# Substitutions in a minibinder against a SufBD core domain protein

A site built mostly of β-strands poses a twofold chemical problem. Its exposed backbone needs hydrogen-bond partners in the right register, while its mixed greasy and charged side chains need neighbours of suitable shape and polarity. Here the site belonged to a SUF system FeS cluster assembly SufBD core domain-containing protein from Eubacteriales, and the binder was a 71-residue miniprotein. All structures and binding outcomes below were computed, and none was measured in an experiment.

Target sequence: MDTAQIGGIDDTKRYTKFVCGAGAEAVITERLMTDGDQKATSEMDIILDGEDSKGRVISRSVAKGNSSQLFYPRMTGNTKCFGHVQCDSIIMGSAKIRSIPEIAANSTEAQLIHEAAIGKIAGDQLLKLETLGLTEEEAEDRILKGFLA

Starting binder: EVLEIEYKNGTIFIFTGSKMPPLFYFEDKKGNIKLIYKGEINEFEEFDNDGIKIFKDKIKIFVKGKLIFEN

The two are predicted to dock like this:
Amino acid sequence: MDTAQIGGIDDTKRYTKFVCGAGAEAVITERLMTDGDQKATSEMDIILDGEDSKGRVISRSVAKGNSSQLFYPRMTGNTKCFGHVQCDSIIMGSAKIRSIPEIAANSTEAQLIHEAAIGKIAGDQLLKLETLGLTEEEAEDRILKGFLA
Amino acid sequence: EVLEIEYKNGTIFIFTGSKMPPLFYFEDKKGNIKLIYKGEINEFEEFDNDGIKIFKDKIKIFVKGKLIFEN
Repeated sequence: MDTAQIGGIDDTKRYTKFVCGAGAEAVITERLMTDGDQKATSEMDIILDGEDSKGRVISRSVAKGNSSQLFYPRMTGNTKCFGHVQCDSIIMGSAKIRSIPEIAANSTEAQLIHEAAIGKIAGDQLLKLETLGLTEEEAEDRILKGFLA
Repeated sequence: EVLEIEYKNGTIFIFTGSKMPPLFYFEDKKGNIKLIYKGEINEFEEFDNDGIKIFKDKIKIFVKGKLIFEN
């Protein structure tokens, strides 16, 4: 019986650990879309453990319908390093996104930056596109396509 | 859900989702793509302390304590 997939019963949970050694450079990009009643949790540990390591995490997510997302990015700098976490989200309908970032600079030479933006598609943005002849659905698709591209 | 890891030698793509096996792909700098891991359905409902270790010139990927990819 596949009824657990209907109406957002299709939950996911993931934990991912990254360890960056000396001179390592990495860009980690997460793309997630949820809809219906789906629930998704993503936890990440990014450990900048080697000298001159560089790590960048980019999270781009869209939550539609009645879905929910929970994002736990944890970045730890243990030596001279550079780390950047950028979390950008779009919430539509009755959906929810919660981002709980943690940054631990265990060295005075660690440079760790966190930026986050959570937005909703504003009614006036939709109205502008609709006055140009787009349906509400077409206007939303164009906004989301640009964000997730 | 897609997780993309760019490092010195290329890019790892990890595809996960309900009712699909996790799929890991490696794309080299020339654009050649190969499947490097296919798990069981629901294997990564909780991806534990196994992890991804990134070095200056390589990446090591562990699943369930086992090294599945190194390049």

In the starting model, the binder's first strand paired with the backbone of target Val27, Thr29 and Arg31, and its fifth strand with target Lys17, Val19 and Gly21. Each variant was made from the best design so far and compared with it.

## Glutamate 1 to tryptophan, lysine 56 to arginine

Binder Glu1, opening the first strand, formed a salt bridge with target Arg14, touched Leu32 and lay near the like-charged Glu30. Binder Lys56, in a loop, rested against target Gly23. Predicted effect on affinity, both substitutions together: strongly detrimental.

The tryptophan contacted target Arg14, Glu30 and Ser42, hydrogen-bonding to Glu30, and the arginine stayed against Gly23. Binder Leu3 lost target Ile28, and binder Ser18 lost its hydrogen bond to target Asp10. The bulky indole may have disturbed nearby packing, though neither substitution was tested alone.

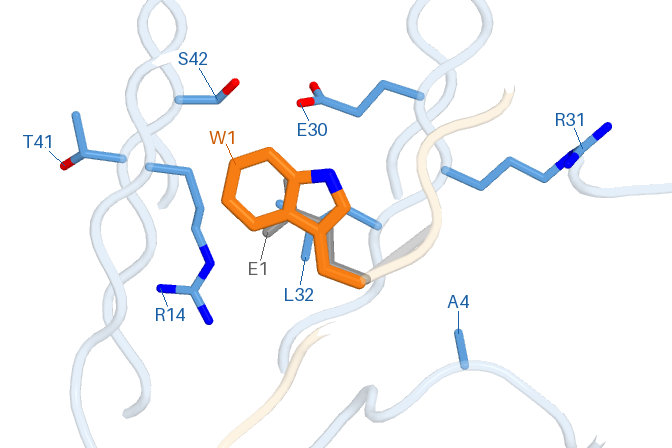
Glutamate 1 to tryptophan, with the old side chain gray, the new one orange and target residues including Arg14, Glu30 and Leu32 blue. Only one of the repeated predictions is pictured each time, with dashes for its possible hydrogen bonds; the text follows the consensus of the predictions, so the two can differ.

## Phenylalanine 44 to tryptophan, isoleucine 52 to valine

Binder loop residue Phe44 grazed target Arg14. Binder Ile52, in the fifth strand, paired with target Lys17 and Val19 and leaned on Phe18. With both changed, the predicted outcome for binding was a steep decline.

The binder could not be placed reliably. Shortening the isoleucine may have loosened packing on target Phe18, but the larger loop residue could also have been responsible.

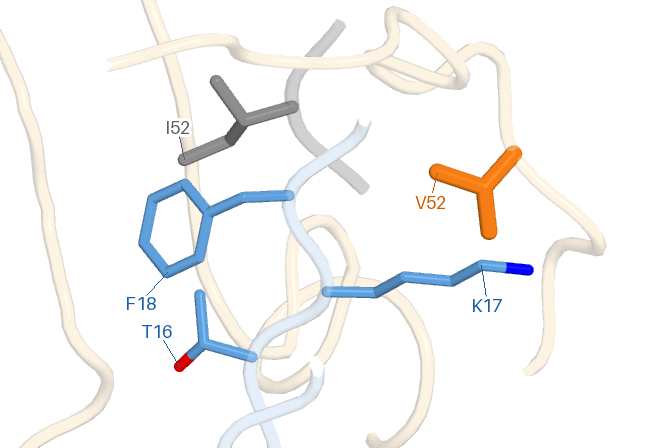
Isoleucine 52 to valine, overlaid on the earlier pose beside target Thr16, Lys17 and Phe18.

## Glycine 51 to valine

Binder Gly51, in the fifth strand, hardly reached target Lys17. Introducing valine gave an improvement in predicted binding, and it was carried forward.

The valine lay against target Lys17, although binder Ser18 lost its hydrogen bond to target Asp10. A β-branched residue probably steadied the strand where glycine had left it flexible, while offering a surface to the lysine's hydrocarbon stem.

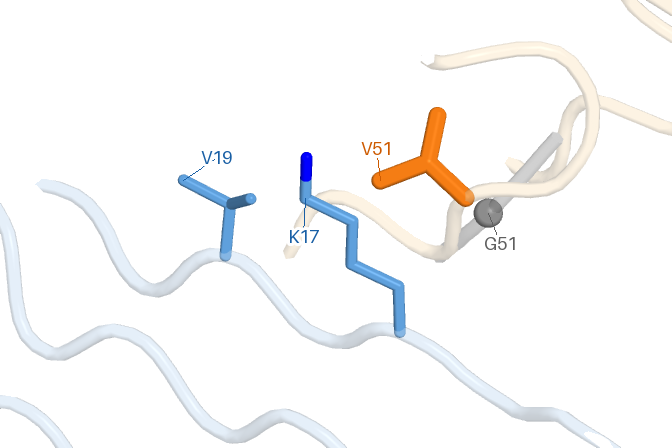
Glycine 51 to valine, with target Lys17 and Val19.

## Leucine 3 to tyrosine, isoleucine 54 to valine

Binder Leu3, in the first strand, touched target Arg14, Thr16, Ile28 and Glu30. Binder Ile54, in the fifth, paired with target Val19 and Gly21 and sat among Cys20, Ala24 and Ala26. The pair appeared highly detrimental to predicted binding.

No dependable pose emerged. Tyrosine may have crowded one hydrophobic patch, or valine underfilled the other.

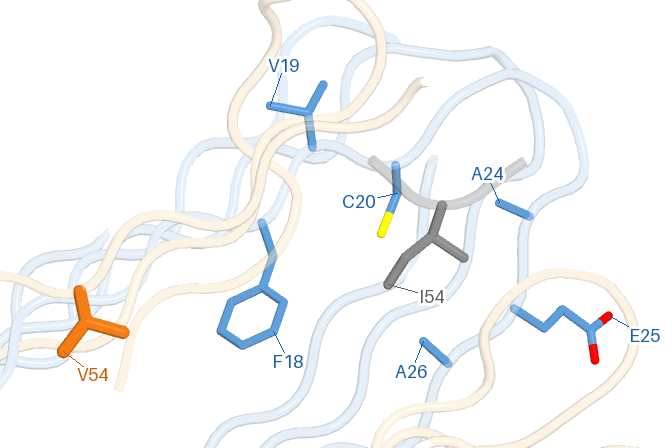
Isoleucine 54 to valine, overlaid on the earlier pose beside target Cys20, Ala24 and Ala26.

## Isoleucine 5 to phenylalanine

Binder Ile5, in the first strand, nestled against target Phe18 and Ile28. Expected effect on affinity, isoleucine 5 to phenylalanine: strongly detrimental.

The ring kept both partners and reached target Ala26, but the pose shifted. Binder Asp50 now paired with target Lys17, and binder Ile54 met target Phe18. The added contacts suggested a ring that fitted only by displacing the binder.

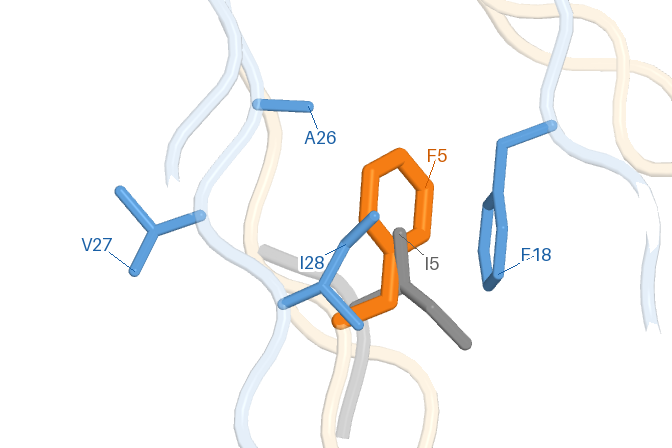
Isoleucine 5 to phenylalanine, with target Phe18, Ala26 and Ile28.

## Glutamate 4 to alanine

Binder Glu4, in the first strand, paired with the backbone of target Thr29 and formed a salt bridge with Arg31. It was changed to alanine, and the computed outcome for binding was a decline.

The backbone bond survived and the salt bridge did not, which pointed to the charge pair as the likely cost.

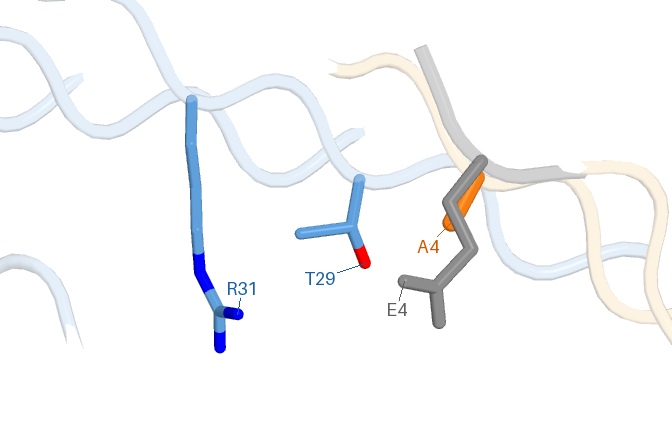
Glutamate 4 to alanine, with target Thr29 and Arg31.

## Glutamate 45 to glutamine

Binder loop residue Glu45 only brushed target Tyr15. Introducing glutamine gave essentially no shift in predicted binding, and it was not kept.

The amide hydrogen-bonded to target Asp45 and Arg74 and lay against Tyr15, while binder Leu3 reached target Met44. The new hydrogen bonds may merely have replaced bonds to water.

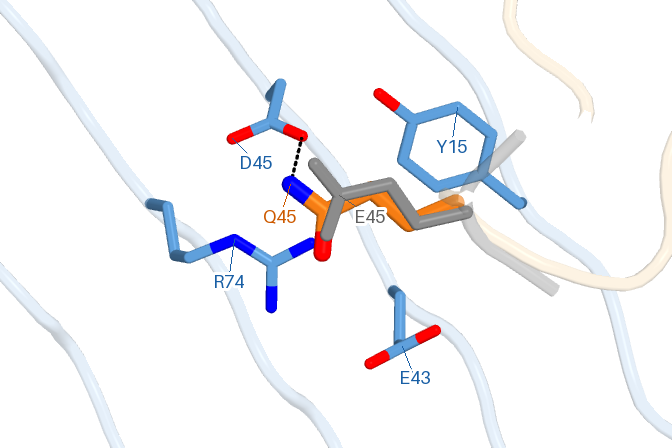
Glutamate 45 to glutamine, with target Tyr15, Asp45 and Arg74.

## Aspartate 48 to tyrosine

Binder Asp48, in a loop, had no persistent target contact. Tyrosine there appeared severely detrimental to modelled binding.

The complex had no reliable arrangement, which the contacts did not explain. Aspartate often stabilizes turns, so the binder's own loop may have suffered.

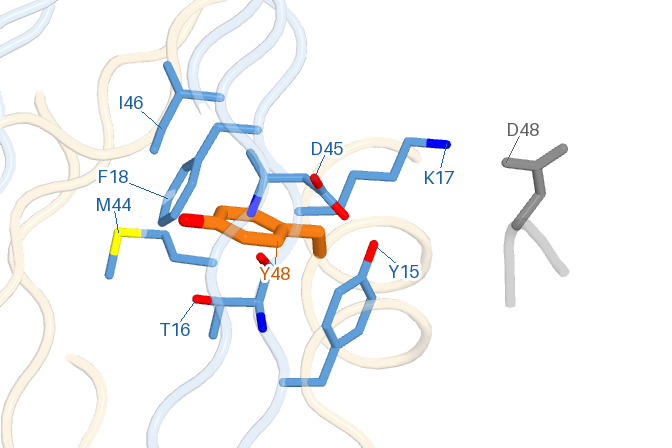
Aspartate 48 to tyrosine, overlaid on the earlier pose near target Tyr15, Lys17 and Asp45.

## Glutamate 1 to asparagine, phenylalanine 44 to isoleucine

Binder Glu1 still met target Arg14 and Leu32, and binder Phe44 now skimmed target Tyr15. Effect on affinity, both substitutions: essentially none expected. Neither was kept.

The asparagine exchanged the salt bridge for a hydrogen bond to target Glu30, and the isoleucine scarcely reached target Asp11. Binder Thr16 gained target Arg14, and binder Asp50 paired with target Lys17. Relief from charge repulsion may have offset the lost salt bridge.

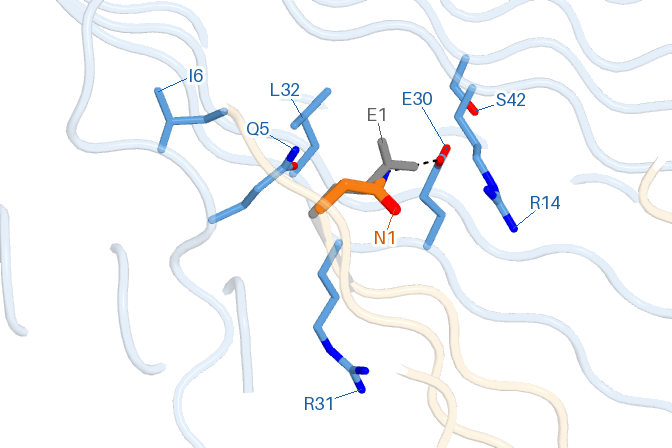
Glutamate 1 to asparagine, with target Arg14, Glu30 and Leu32.

## Glutamate 1 to serine, phenylalanine 47 to lysine

Binder Glu1 faced both target Arg14 and Glu30, while binder loop residue Phe47 had no steady partner in the best design so far. Both were changed, and the predicted outcome for binding was an improvement. The pair was carried forward.

The serine hydrogen-bonded to target Arg14 and touched Leu32. The lysine lay against target Tyr15, despite the nearby positive Arg74. Binder Val2, Phe15 and Asp50 gained contacts with target Ile6, Gln5 and Lys17, respectively. Serine plausibly held the arginine without repelling target Glu30, but the credit could not be divided.

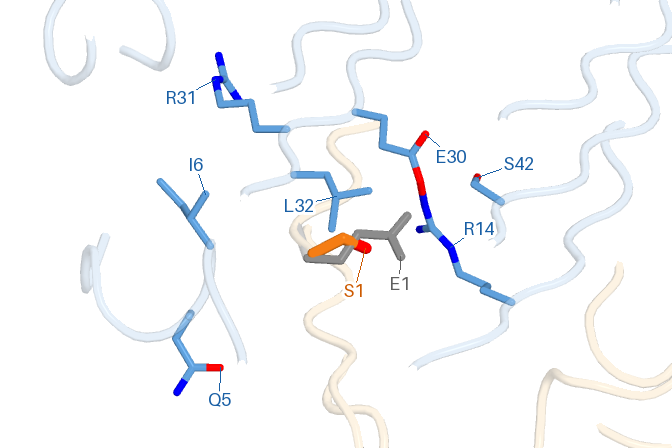
Glutamate 1 to serine, with target Arg14, Glu30 and Leu32.

## Aspartate 50 to threonine

Binder Asp50, in the fifth strand, paired with the backbone of target Lys17. Introducing threonine gave a large decline in predicted binding.

No trustworthy pose remained. Threonine usually suits strands, and the contacts offered no explanation, although branching close to the backbone might have fitted poorly here.

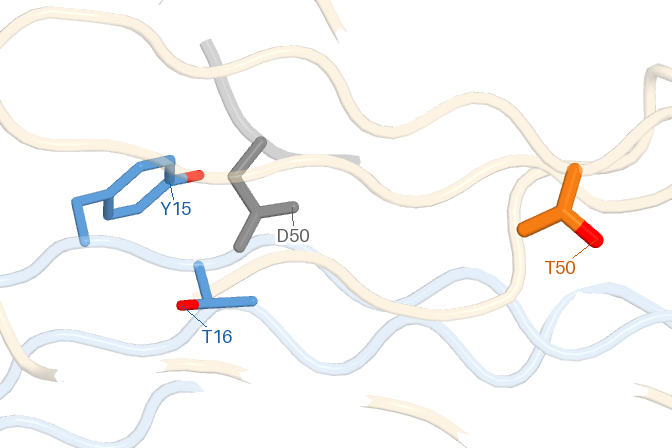
Aspartate 50 to threonine, overlaid on the earlier pose beside target Tyr15 and Thr16.

## Phenylalanine 13 to glutamate, valine 51 to threonine

Binder Phe13, in the second strand, touched target Met1, and binder Val51 touched target Lys17. Together the substitutions appeared strongly detrimental to computed binding.

The binder's placement became uncertain. Both put polar groups where hydrophobic ones had been, so either could have weakened the interface or the fold.

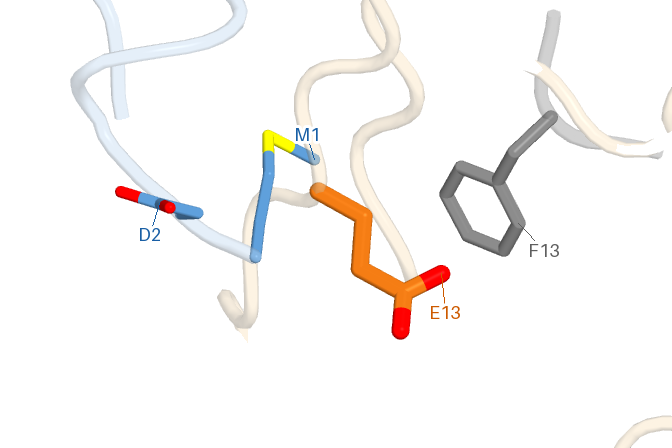
Phenylalanine 13 to glutamate, overlaid on the earlier pose beside target Met1 and Asp2.

## Serine 1 to glutamine, lysine 56 to tyrosine

Binder Ser1 hydrogen-bonded to target Arg14 and touched Leu32, and binder Lys56 met target Gly23. Predicted effect on affinity, both substitutions: detrimental.

The glutamine touched both of serine's partners but hydrogen-bonded to target Glu30 instead. The tyrosine remained at target Gly23, and binder Phe15 lost target Gln5. Since asparagine had also bonded to that glutamate in a neutral variant, glutamine's length or the loss of the lysine may have mattered more.

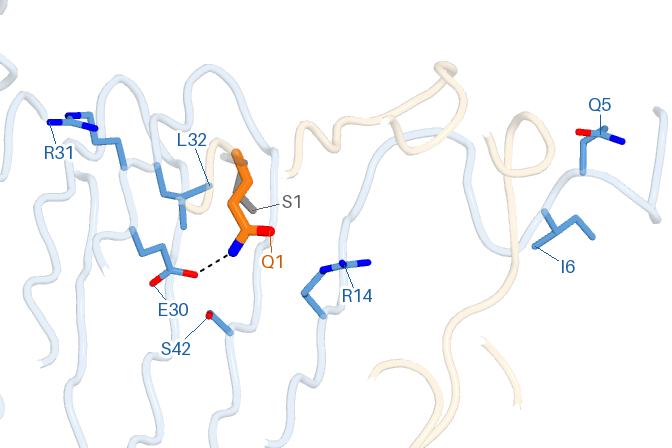
Serine 1 to glutamine, with target Arg14, Glu30 and Leu32.

## Phenylalanine 15 to arginine, isoleucine 54 to tryptophan

Binder Phe15, in the second strand, covered target Met1 and Gln5, while binder Ile54 sat among target Cys20, Ala24 and Ala26. With both changed, the expected outcome for binding was a sharp decline.

The arginine made no lasting contact. The tryptophan kept isoleucine's contacts and added target Phe18 and Ile28. Lost aromatic packing at position 15, crowding at 54, or both could have accounted for the result.

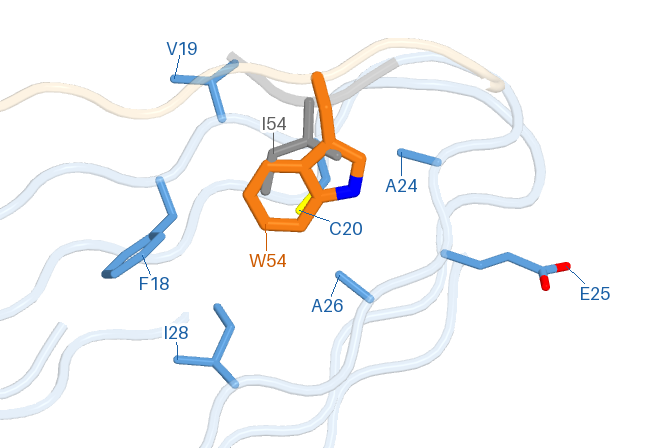
Isoleucine 54 to tryptophan, with target Phe18, Cys20, Ala24, Ala26 and Ile28.

## Glutamate 6 to valine, isoleucine 54 to leucine

Binder Glu6, in the first strand, paired with target Val27, and binder Ile54 occupied the patch around target Cys20. Introducing valine and leucine gave a steep decline in modelled binding.

The pose moved and the valine lost the pairing. The leucine kept its backbone bonds and target Cys20 but left Ala24 and Ala26. Binder Ser1, Val2 and Phe15 also lost contacts. Isoleucine's particular shape may have mattered, though the valine could not be excluded.

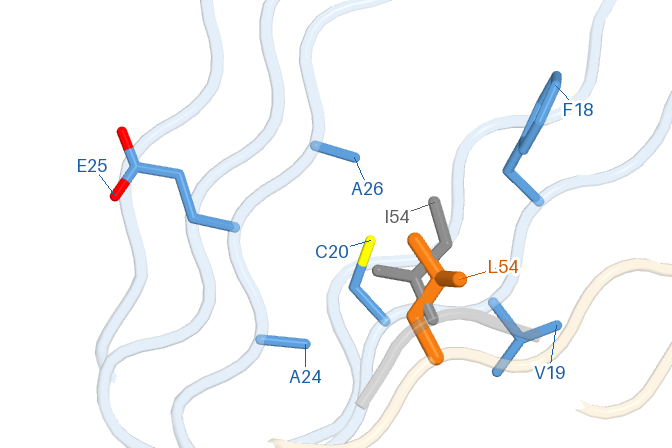
Isoleucine 54 to leucine, with target Cys20, Ala24 and Ala26.

## Glutamate 6 to methionine

Binder Glu6 held target Val27 through its backbone alone. Methionine appeared inconsequential for predicted binding and was not kept.

The backbone bond persisted, although binder Val2 and Phe15 lost target Ile6 and Gln5, respectively. Strand pairing seemed more important here than charge.

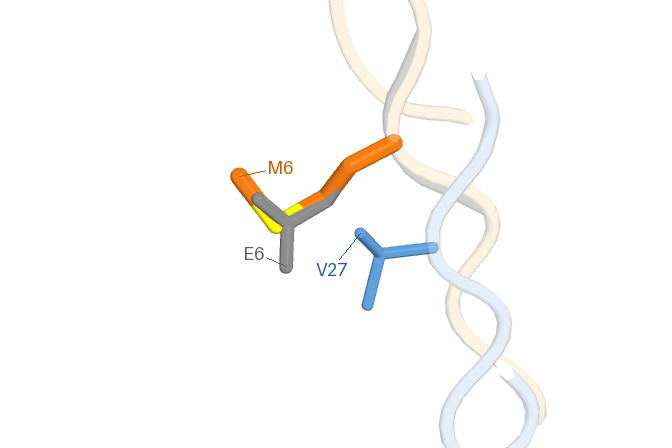
Glutamate 6 to methionine, with target Val27.

## Aspartate 50 to leucine, phenylalanine 55 to tyrosine

Binder Asp50 paired with target Lys17, and binder loop residue Phe55 grazed target Ala24. Both were changed, and the predicted outcome for binding was an improvement. Both were kept.

The leucine preserved the backbone bond and added packing against target Thr16, while the tyrosine still hardly reached Ala24. Leucine is greasier than threonine and branches farther out, which might explain their different results, but its contribution was not isolated.

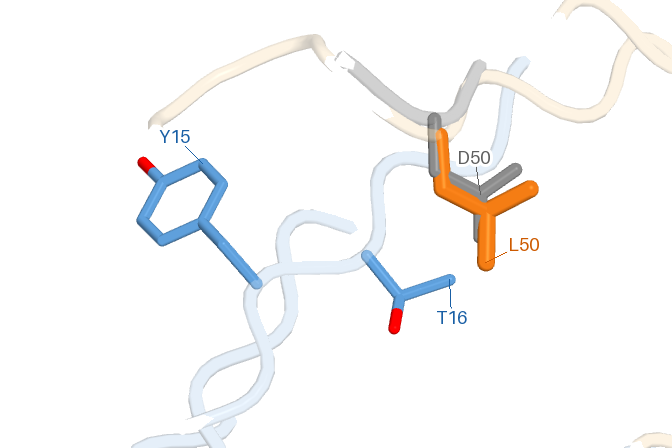
Aspartate 50 to leucine, with target Tyr15 and Thr16.

## The resulting design and the target's preferences

The best design overall combined glycine 51 to valine, glutamate 1 to serine, phenylalanine 47 to lysine, aspartate 50 to leucine and phenylalanine 55 to tyrosine. Its predicted binding was far better than that of the start, and its interface was modelled with confidence.

Final binder: SVLEIEYKNGTIFIFTGSKMPPLFYFEDKKGNIKLIYKGEINEFEEKDNLVIKIYKDKIKIFVKGKLIFEN

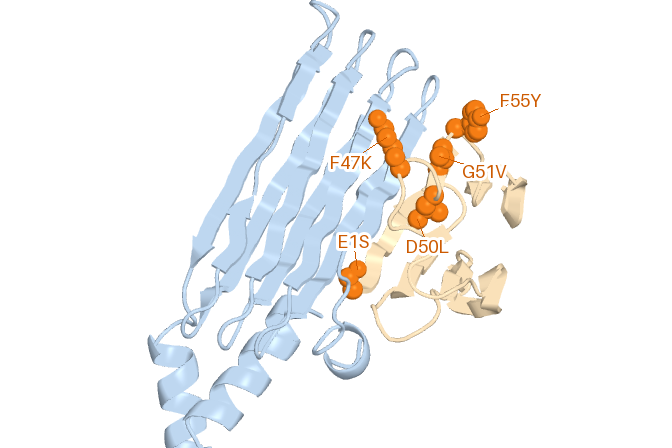
The whole final complex, with the target pale blue, the binder pale orange and side chains that differ from the start as orange spheres.

The predictions favored a binder that paired with two target strands: binder positions 2, 4 and 6 with target Arg31, Thr29 and Val27, and positions 50, 52 and 54 with target Lys17, Val19 and Gly21. Along these strands they favored medium-sized aliphatic side chains, with binder Leu3, Ile5, Ile52 and Ile54 covering target Phe18, Ile28, Cys20, Ala24 and Ala26. Single substitutions supported isoleucine over phenylalanine at position 5, valine over glycine at 51, and an acid at 4 facing target Arg31. Paired substitutions, with less certainty, supported a small neutral hydrogen-bonding residue at 1, lysine at 47 and leucine at 50. Positions 6 and 45 each tolerated an uncharged replacement.

The predictions disfavored tyrosine at binder position 48 and threonine at 50. They also disfavored every variant that replaced binder Ile54 or Lys56 or charged Phe13 or Phe15, although each of those carried a second substitution. Larger rings in the hydrophobic centre touched more of the target yet came with weaker predicted binding, so the favored side chains were those that fitted the space between the paired strands.